The target was the probable transcription termination protein NusA from Archaea.

Target sequence: MMELNNDDLKALSTFESLTGAQAADVLITEHAVVFLVPREDMGKAIGAKGANITRVRQAFGRQVLVFEDNSDMEQFLRALFAPIPITNINVHEKMNSKTVYVTVEEQNRGAAIGKGGERIKVQRALLQRKFGCDLKLVAH

Starting nanobody, numbered sequentially rather than by an antibody scheme: QLQLVESGGGLVQAGGSLRLSCTASGSPDLEGWFRQGPGKEREFVAVIRWRSGSVYYVDSVKGRFTISRDNAKNTLYLQMNSLKSEDTAVYYCAALARIGRLKLYWGKGTRVTVSS

A model of the two together, with the target as the first chain:
């Protein structure tokens, strides 16, 4: 069970105050604050011409990422990787574990991983939090 | 749906005390108080973790404010002592709960005015 803390409460409060959107989850890492936002609230989160997300980034003074929350794993993963196309998704189940293999084109491997692996670390953490699955990237 | 109902705000002289109450319709994971002073952004004041009972305060209120909970009445309290003019604000009860998805709930706010 994931325990919420005062930093999560503060981040959610600030996000809602500036955007009017209610995030479904928040993940605070060393490098970013990440919000999962229901589809119906994505417009509020971004705002006209990005006005709201700009104010959010200014308020936190650090990288802020916003992803669409979705209970459909495939749609969730496609949102996490956007704008990088996913060419295949394979789910492997063993007795006590699930691993999701996400395939991208080889020329997109570096973009999907991100500088210092920051992007893939966030994607892996979010998949684990939402679906309880490990994430492995495959490039062809 | 979690509902939060606040009470206890009012006018008080500096050095005085007030006790704010917030009655909840459920059992959130975190409960706390925020405040918004005139022309200022809403700021964190105090939080209590429902499961452990552990508390955390913003530095400016430590030693003067006490957050507590009466589980039988499902009520959150903020005891405010040694009040200062800078404590003047609308105080909001907040709750963070996972009801299907994570959701932050707010009360309507209760006004506290500290006069000299």
């Amino acid at each position: 069970m994931m325990e919420l803390n005062n930093d999560d409460l503060k981040a959610l409060s600030t996000f809602e105050s500036l955007t009017g959107a209610q995030a479904a989850d928040v993940l605070i890492t060393e490098h970013a604050v990440v919000f999962l936002v229901p589809r119906e609230d994505m417009g509020k989160a971004i705002g006209a011409k990005g006005a709201n997300i700009t104010r959010v980034r200014q308020a936190f003074g650090r990288q802020v990422l916003v992803f669409e929350d979705n209970s459909d794993m495939e749609q969730f993963l496609r949102a996490l990787f956007a704008p990088i196309p996913i060419t295949n998704i394979n789910v492997h189940e063993k007795m006590n574990s699930k691993t999701v293999y996400v395939t991208v084109e080889e020329q997109n491997r570096g973009a999907a991983i991100g500088k210092g692996g920051e992007r893939i670390k966030v994607q892996r953490a979010l998949l684990q939090r939402k679906f309880g699955c490990d994430l492995k990237l495959v490039a062809h | 749906q979690l509902q939060l109902v606040e009470s206890g705000g009012g006018l008080v002289q500096a050095g005085g005390s007030l006790r704010l109450s917030c009655t909840a319709s459920g059992s959130p994971d975190l409960e706390g108080w925020f405040r918004q002073g005139p022309g200022k952004e809403r700021e964190f004041v105090a939080v209590i973790r429902w499961r452990s009972g552990s508390v955390y305060y913003v530095d400016s209120v430590k030693g003067r404010f006490t957050i507590s909970r009466d589980n039988a009445k499902n009520t959150l309290y903020l005891q405010m002592n040694s009040l200062k003019s800078e404590d003047t604000a609308v105080y909001y009860c907040a709750a963070l709960a996972r009801i299907g998805r994570l959701k932050l709930y707010w009360g309507k706010g209760t006004r506290v005015t500290v006069s000299s």

Every structure and effect described here was computed, not measured, and rests on how a prediction model rated the interface.

The first step, V55→T at the end of the binder's CDR2 loop, left predicted affinity about the same. Neither valine nor the similarly shaped but more polar threonine made a lasting contact with the target. Elsewhere, binder R101 lost its packing against target P38, and binder L102 its packing against target A24, at no evident cost. The starting design remained the baseline, the best design so far and the one on which the next swap was made.

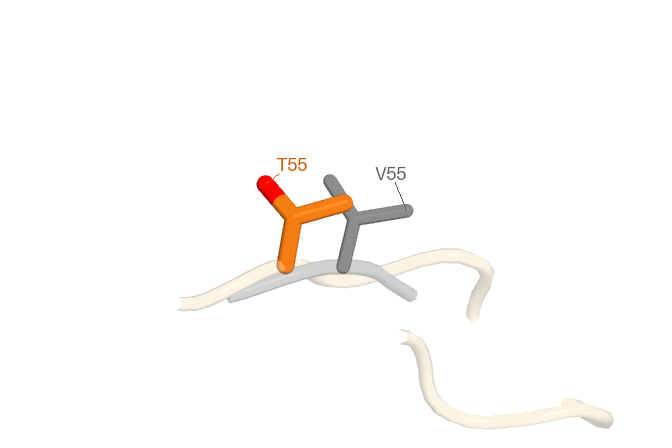
The V55→T swap, with the old side chain gray and the new one orange; target residues are blue in close-ups, but none is near enough to be drawn here. Throughout, dashed lines are the polar contacts of just the one model drawn; the description keeps to bonds found in a majority of the models.

In step 2, L30→F in CDR1 was predicted to bind more weakly. The leucine had rested against L4 and N5, in a loop near the target's N-terminus. With phenylalanine, the model could not place the binder reliably, so there were no new contacts to interpret. A rigid aromatic ring may have fitted this spot less well than the smaller leucine, and the swap was dropped.

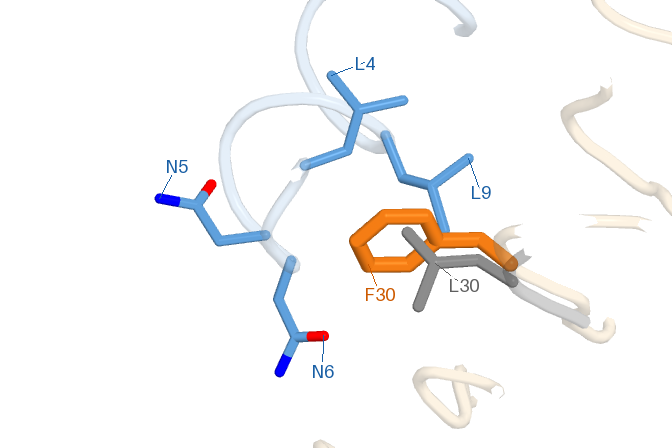
The binder's L30→F swap beside target L4, N5, N6 and L9.

Step 3 tried L30→T, and predicted affinity fell. Again no dependable pose emerged. Threonine is shorter and more polar than leucine, so it probably could not cover target L4 and N5 as well. With both a larger and a smaller residue faring worse, the position seemed sensitive to fit, and L30 stayed.

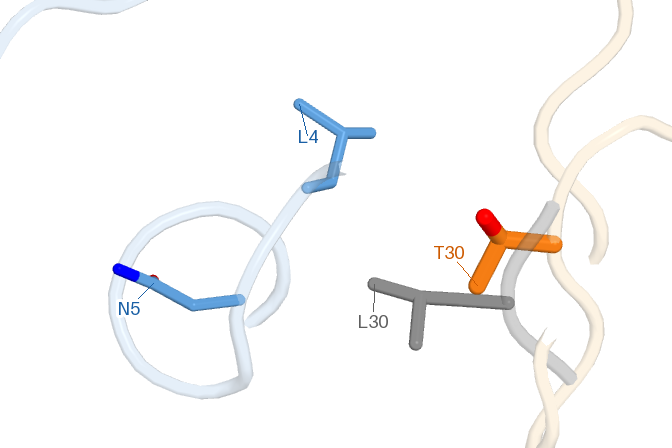
The binder's L30→T swap with target L4 and N5.

Step 4, L102→Y in CDR3, brought a large predicted loss. In the baseline, this leucine touched target L4, L12, A24 and D25, where a loop, a helix and a strand came together, and its backbone formed a hydrogen bond with the backbone of A24. The tyrosine variant had no trustworthy pose. Its long ring and hydroxyl were plausibly too much for that junction, and crowding there could also have pulled the two backbones apart. Leucine was retained.

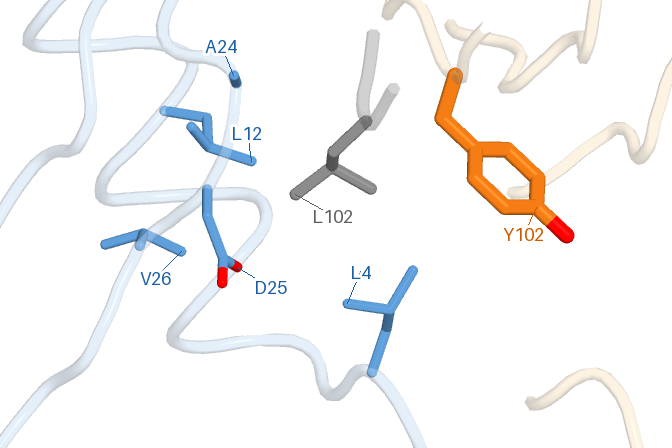
The L102→Y variant laid onto the baseline pose, with target L4, L12, A24, D25 and V26.

With L104→Y in step 5, further along CDR3, the modelled interface deteriorated sharply. The leucine had lain against L12 and S13 on the target's helix, while its backbone hydrogen-bonded to target Q22. Where the tyrosine variant sat was uncertain. As at binder position 102, a compact aliphatic side chain appeared to suit the surface better than a bulky aromatic one, and the baseline was unchanged.

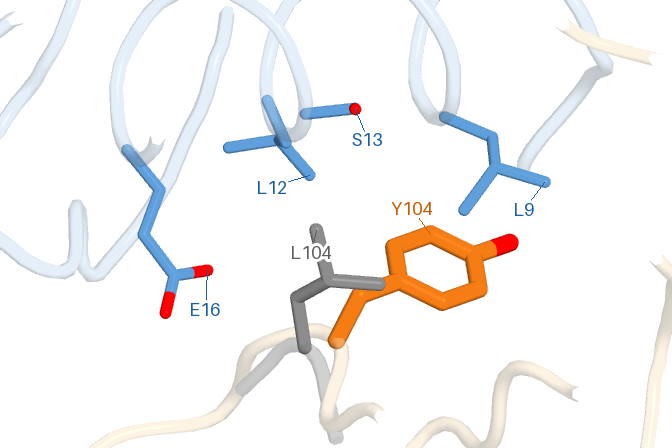
The L104→Y variant overlaid on the baseline pose, with target L9, L12, S13 and E16.

Step 6 made the CDR3 swap R101→M, which was predicted to bind far more weakly. Arginine had done two jobs, packing against target A24 and P38 and forming a salt bridge with target E40. Methionine offers a flexible chain for packing but no charge. Losing the positive charge near an acidic part of the target was therefore a likely cause, although the variant gave no reliable pose to check this against. It was set aside.

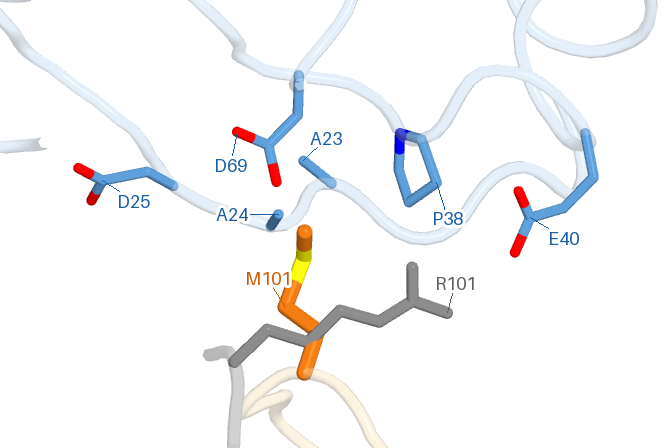
The R101→M variant laid onto the baseline pose, with target A23, A24, D25, P38, E40 and D69.

In step 7, R101→Q lowered predicted affinity, though less severely than methionine had. This binder could not be placed with confidence either. Glutamine can form hydrogen bonds, which may have softened the loss, but it cannot replace a salt bridge to target E40. Both neutral replacements thus pointed to a preference for arginine's charge or reach, and R101 was kept.

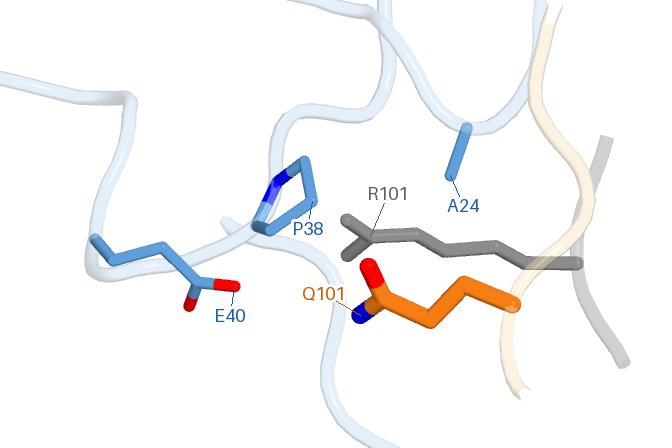
The binder's R101→Q swap near target A24, P38 and E40.

Step 8 returned to CDR1 with L30→R, and the modelled interface deteriorated. Leucine's contacts with target L4 and N5 gave way to an uncertain pose. A long, charged side chain was presumably a poor partner for the nonpolar L4, even with the acidic E3 next door. Leucine had now outperformed aromatic, small polar and basic alternatives, and it remained in the baseline.

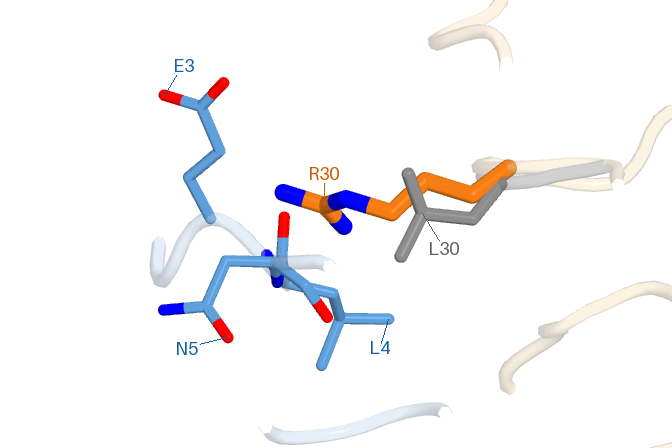
The L30→R variant overlaid on the baseline pose, with target E3, L4 and N5.

Step 9, R51→S in CDR2, was predicted to bind more tightly. Neither residue held a steady contact with the target, and the one difference elsewhere was that binder R101 no longer touched target P38. The contacts therefore did not explain the gain, and an effect on the shape of CDR2 was only a possibility. The design with S51 became the new baseline.

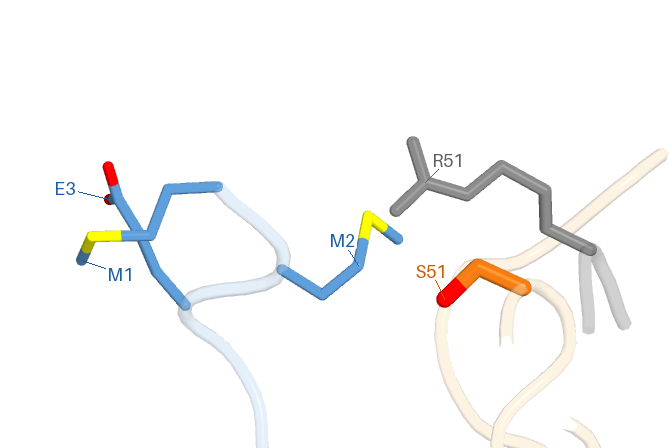
The binder's R51→S swap with target M1, M2 and E3.

In step 10, R49→D, also in CDR2, made predicted affinity fall steeply. In the new baseline, R49 donated a hydrogen bond to the backbone of target L4, whereas the aspartate variant had no dependable pose. Aspartate's short carboxylate cannot donate such a bond, and its negative charge may have been unwelcome near target E3. The swap was not carried forward.

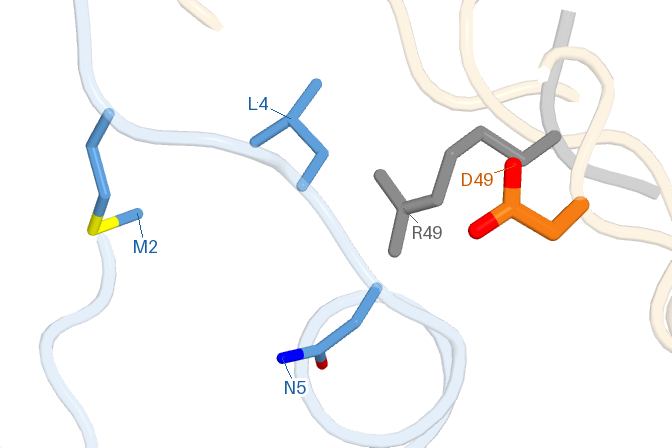
The binder's R49→D swap beside target M2, L4 and N5.

Step 11 tested R49→F and produced a large predicted loss. The model again failed to settle on a placement. Phenylalanine is bulky, but its side chain has no donor for the backbone of target L4. Because a neutral residue also fared so poorly, charge repulsion alone seemed unlikely to explain this position's sensitivity. Arginine's own polar tip probably mattered, and R49 stayed.

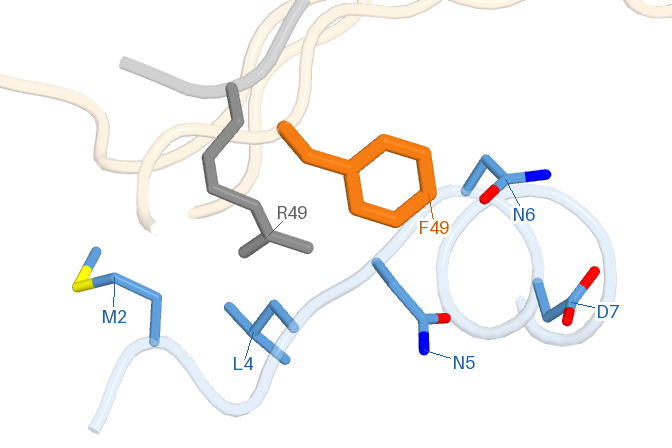
The R49→F variant laid onto the baseline pose, with target M2, L4, N5, N6 and D7.

With D29→Y in CDR1, the design in step 12 was predicted to bind much more weakly. The aspartate had simply leaned on target L4, with no salt bridge or hydrogen bond to the target, and the tyrosine variant could not be positioned reliably. That modest contact hardly accounted for so large a loss. The ring may have crowded the target's N-terminal loop, or aspartate may have helped shape CDR1. D29 was retained.

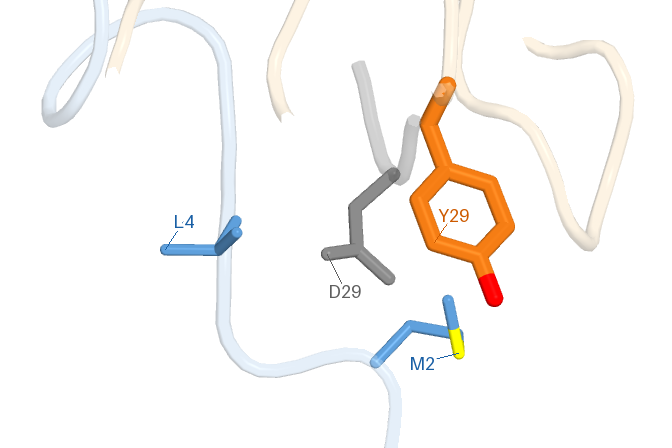
The D29→Y variant overlaid on the baseline pose, with target M2 and L4.

Step 13 introduced A97→V in CDR3, and the modelled interface improved. Neither alanine nor valine consistently touched the target, so no direct contact explained the result. Valine's branched side chain restricts the backbone, and it might have steadied the loop next to binder L96, which lay against target L4, L9 and L12 in the starting design. V97 joined S51 in the baseline.

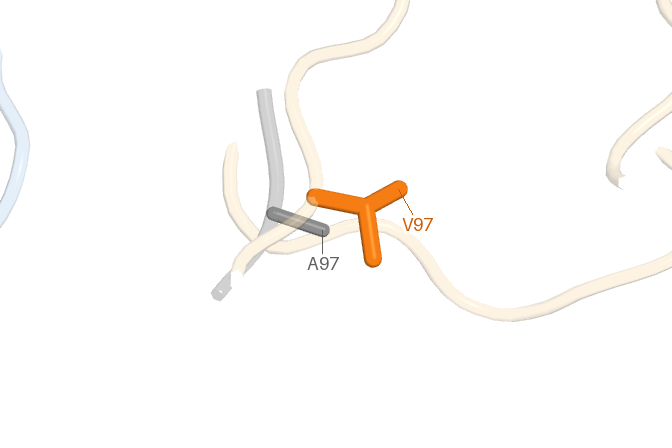
The binder's A97→V swap, with no target residue close enough to be drawn.

In step 14, E31→M in CDR1 raised predicted affinity. Here too, neither the old nor the new residue made a persistent contact with the target, which left the cause open. Replacing a charged side chain with a nonpolar one beside binder L30 may have helped the loops pack together. M31 was carried into the baseline.

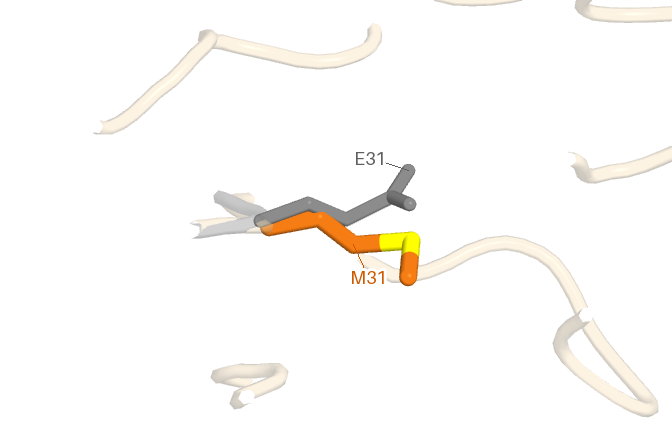
The binder's E31→M swap, with no target residue near enough to appear.

Step 15, R49→E, gave a predicted loss. In this baseline, arginine packed against target E3, formed a salt bridge with it and hydrogen-bonded to the backbone of target L4. Glutamate kept none of these interactions and touched only target N5, consistent with the loss of both a donor and a complementary charge. The drop was smaller than with aspartate or phenylalanine, but the baseline had changed in between, so glutamate was not necessarily the milder replacement. R49 was kept.

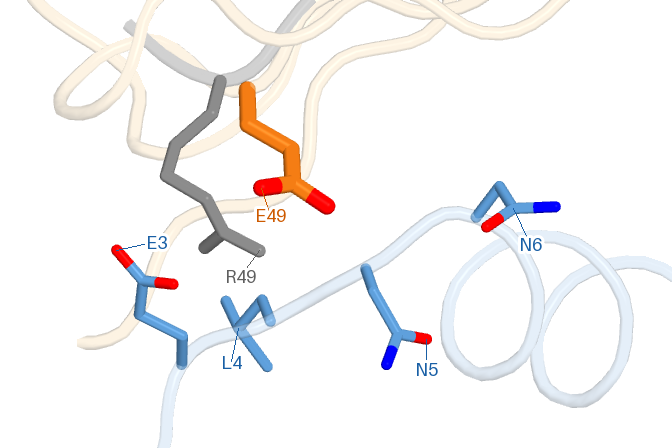
The binder's R49→E swap with target E3, L4, N5 and N6.

The best design overall came from step 14. It combined R51→S, A97→V and E31→M, had a confidently modelled interface and was predicted to bind far more tightly than the start.

Final sequence: QLQLVESGGGLVQAGGSLRLSCTASGSPDLMGWFRQGPGKEREFVAVIRWSSGSVYYVDSVKGRFTISRDNAKNTLYLQMNSLKSEDTAVYYCAALVRIGRLKLYWGKGTRVTVSS

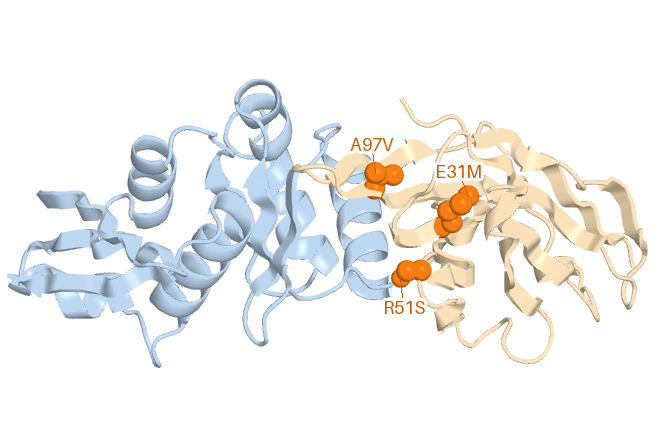
The whole final complex, with the target pale blue, the binder pale orange and the changed side chains M31, S51 and V97 as orange spheres.

Taken together, the predictions favored a binder that covered the target's nonpolar L4, L9 and L12 with leucines. Binder L30, L96, L102 and L104 did this, with D29 beside target L4 and a backbone hydrogen bond from L102 to target A24. Binder F34, F44, V47, Y56 and W106 lined the target helix from N6 to S13, although they, like L96, were never varied.

Around that core, the predictions favored arginines near the target's acidic residues. Binder R49 engaged target E3 and the backbone of L4. Binder R101 outperformed both neutral replacements, though in the final model it touched only target A24, so its early salt bridge to E40 may not have been essential. Binder R98, also never varied, ended up against target L4 and paired with D25, while lying close to the like charge of target R129.

The swaps to avoid, by these predictions, were tyrosine at binder positions 29, 102 and 104, aromatic, small polar or basic residues at 30, and loss of arginine at 49 or 101. Every predicted gain came from a position with no steady target contact. The favored design kept its contacting side chains and changed their neighbors, with methionine at 31, serine at 51 and valine at 97.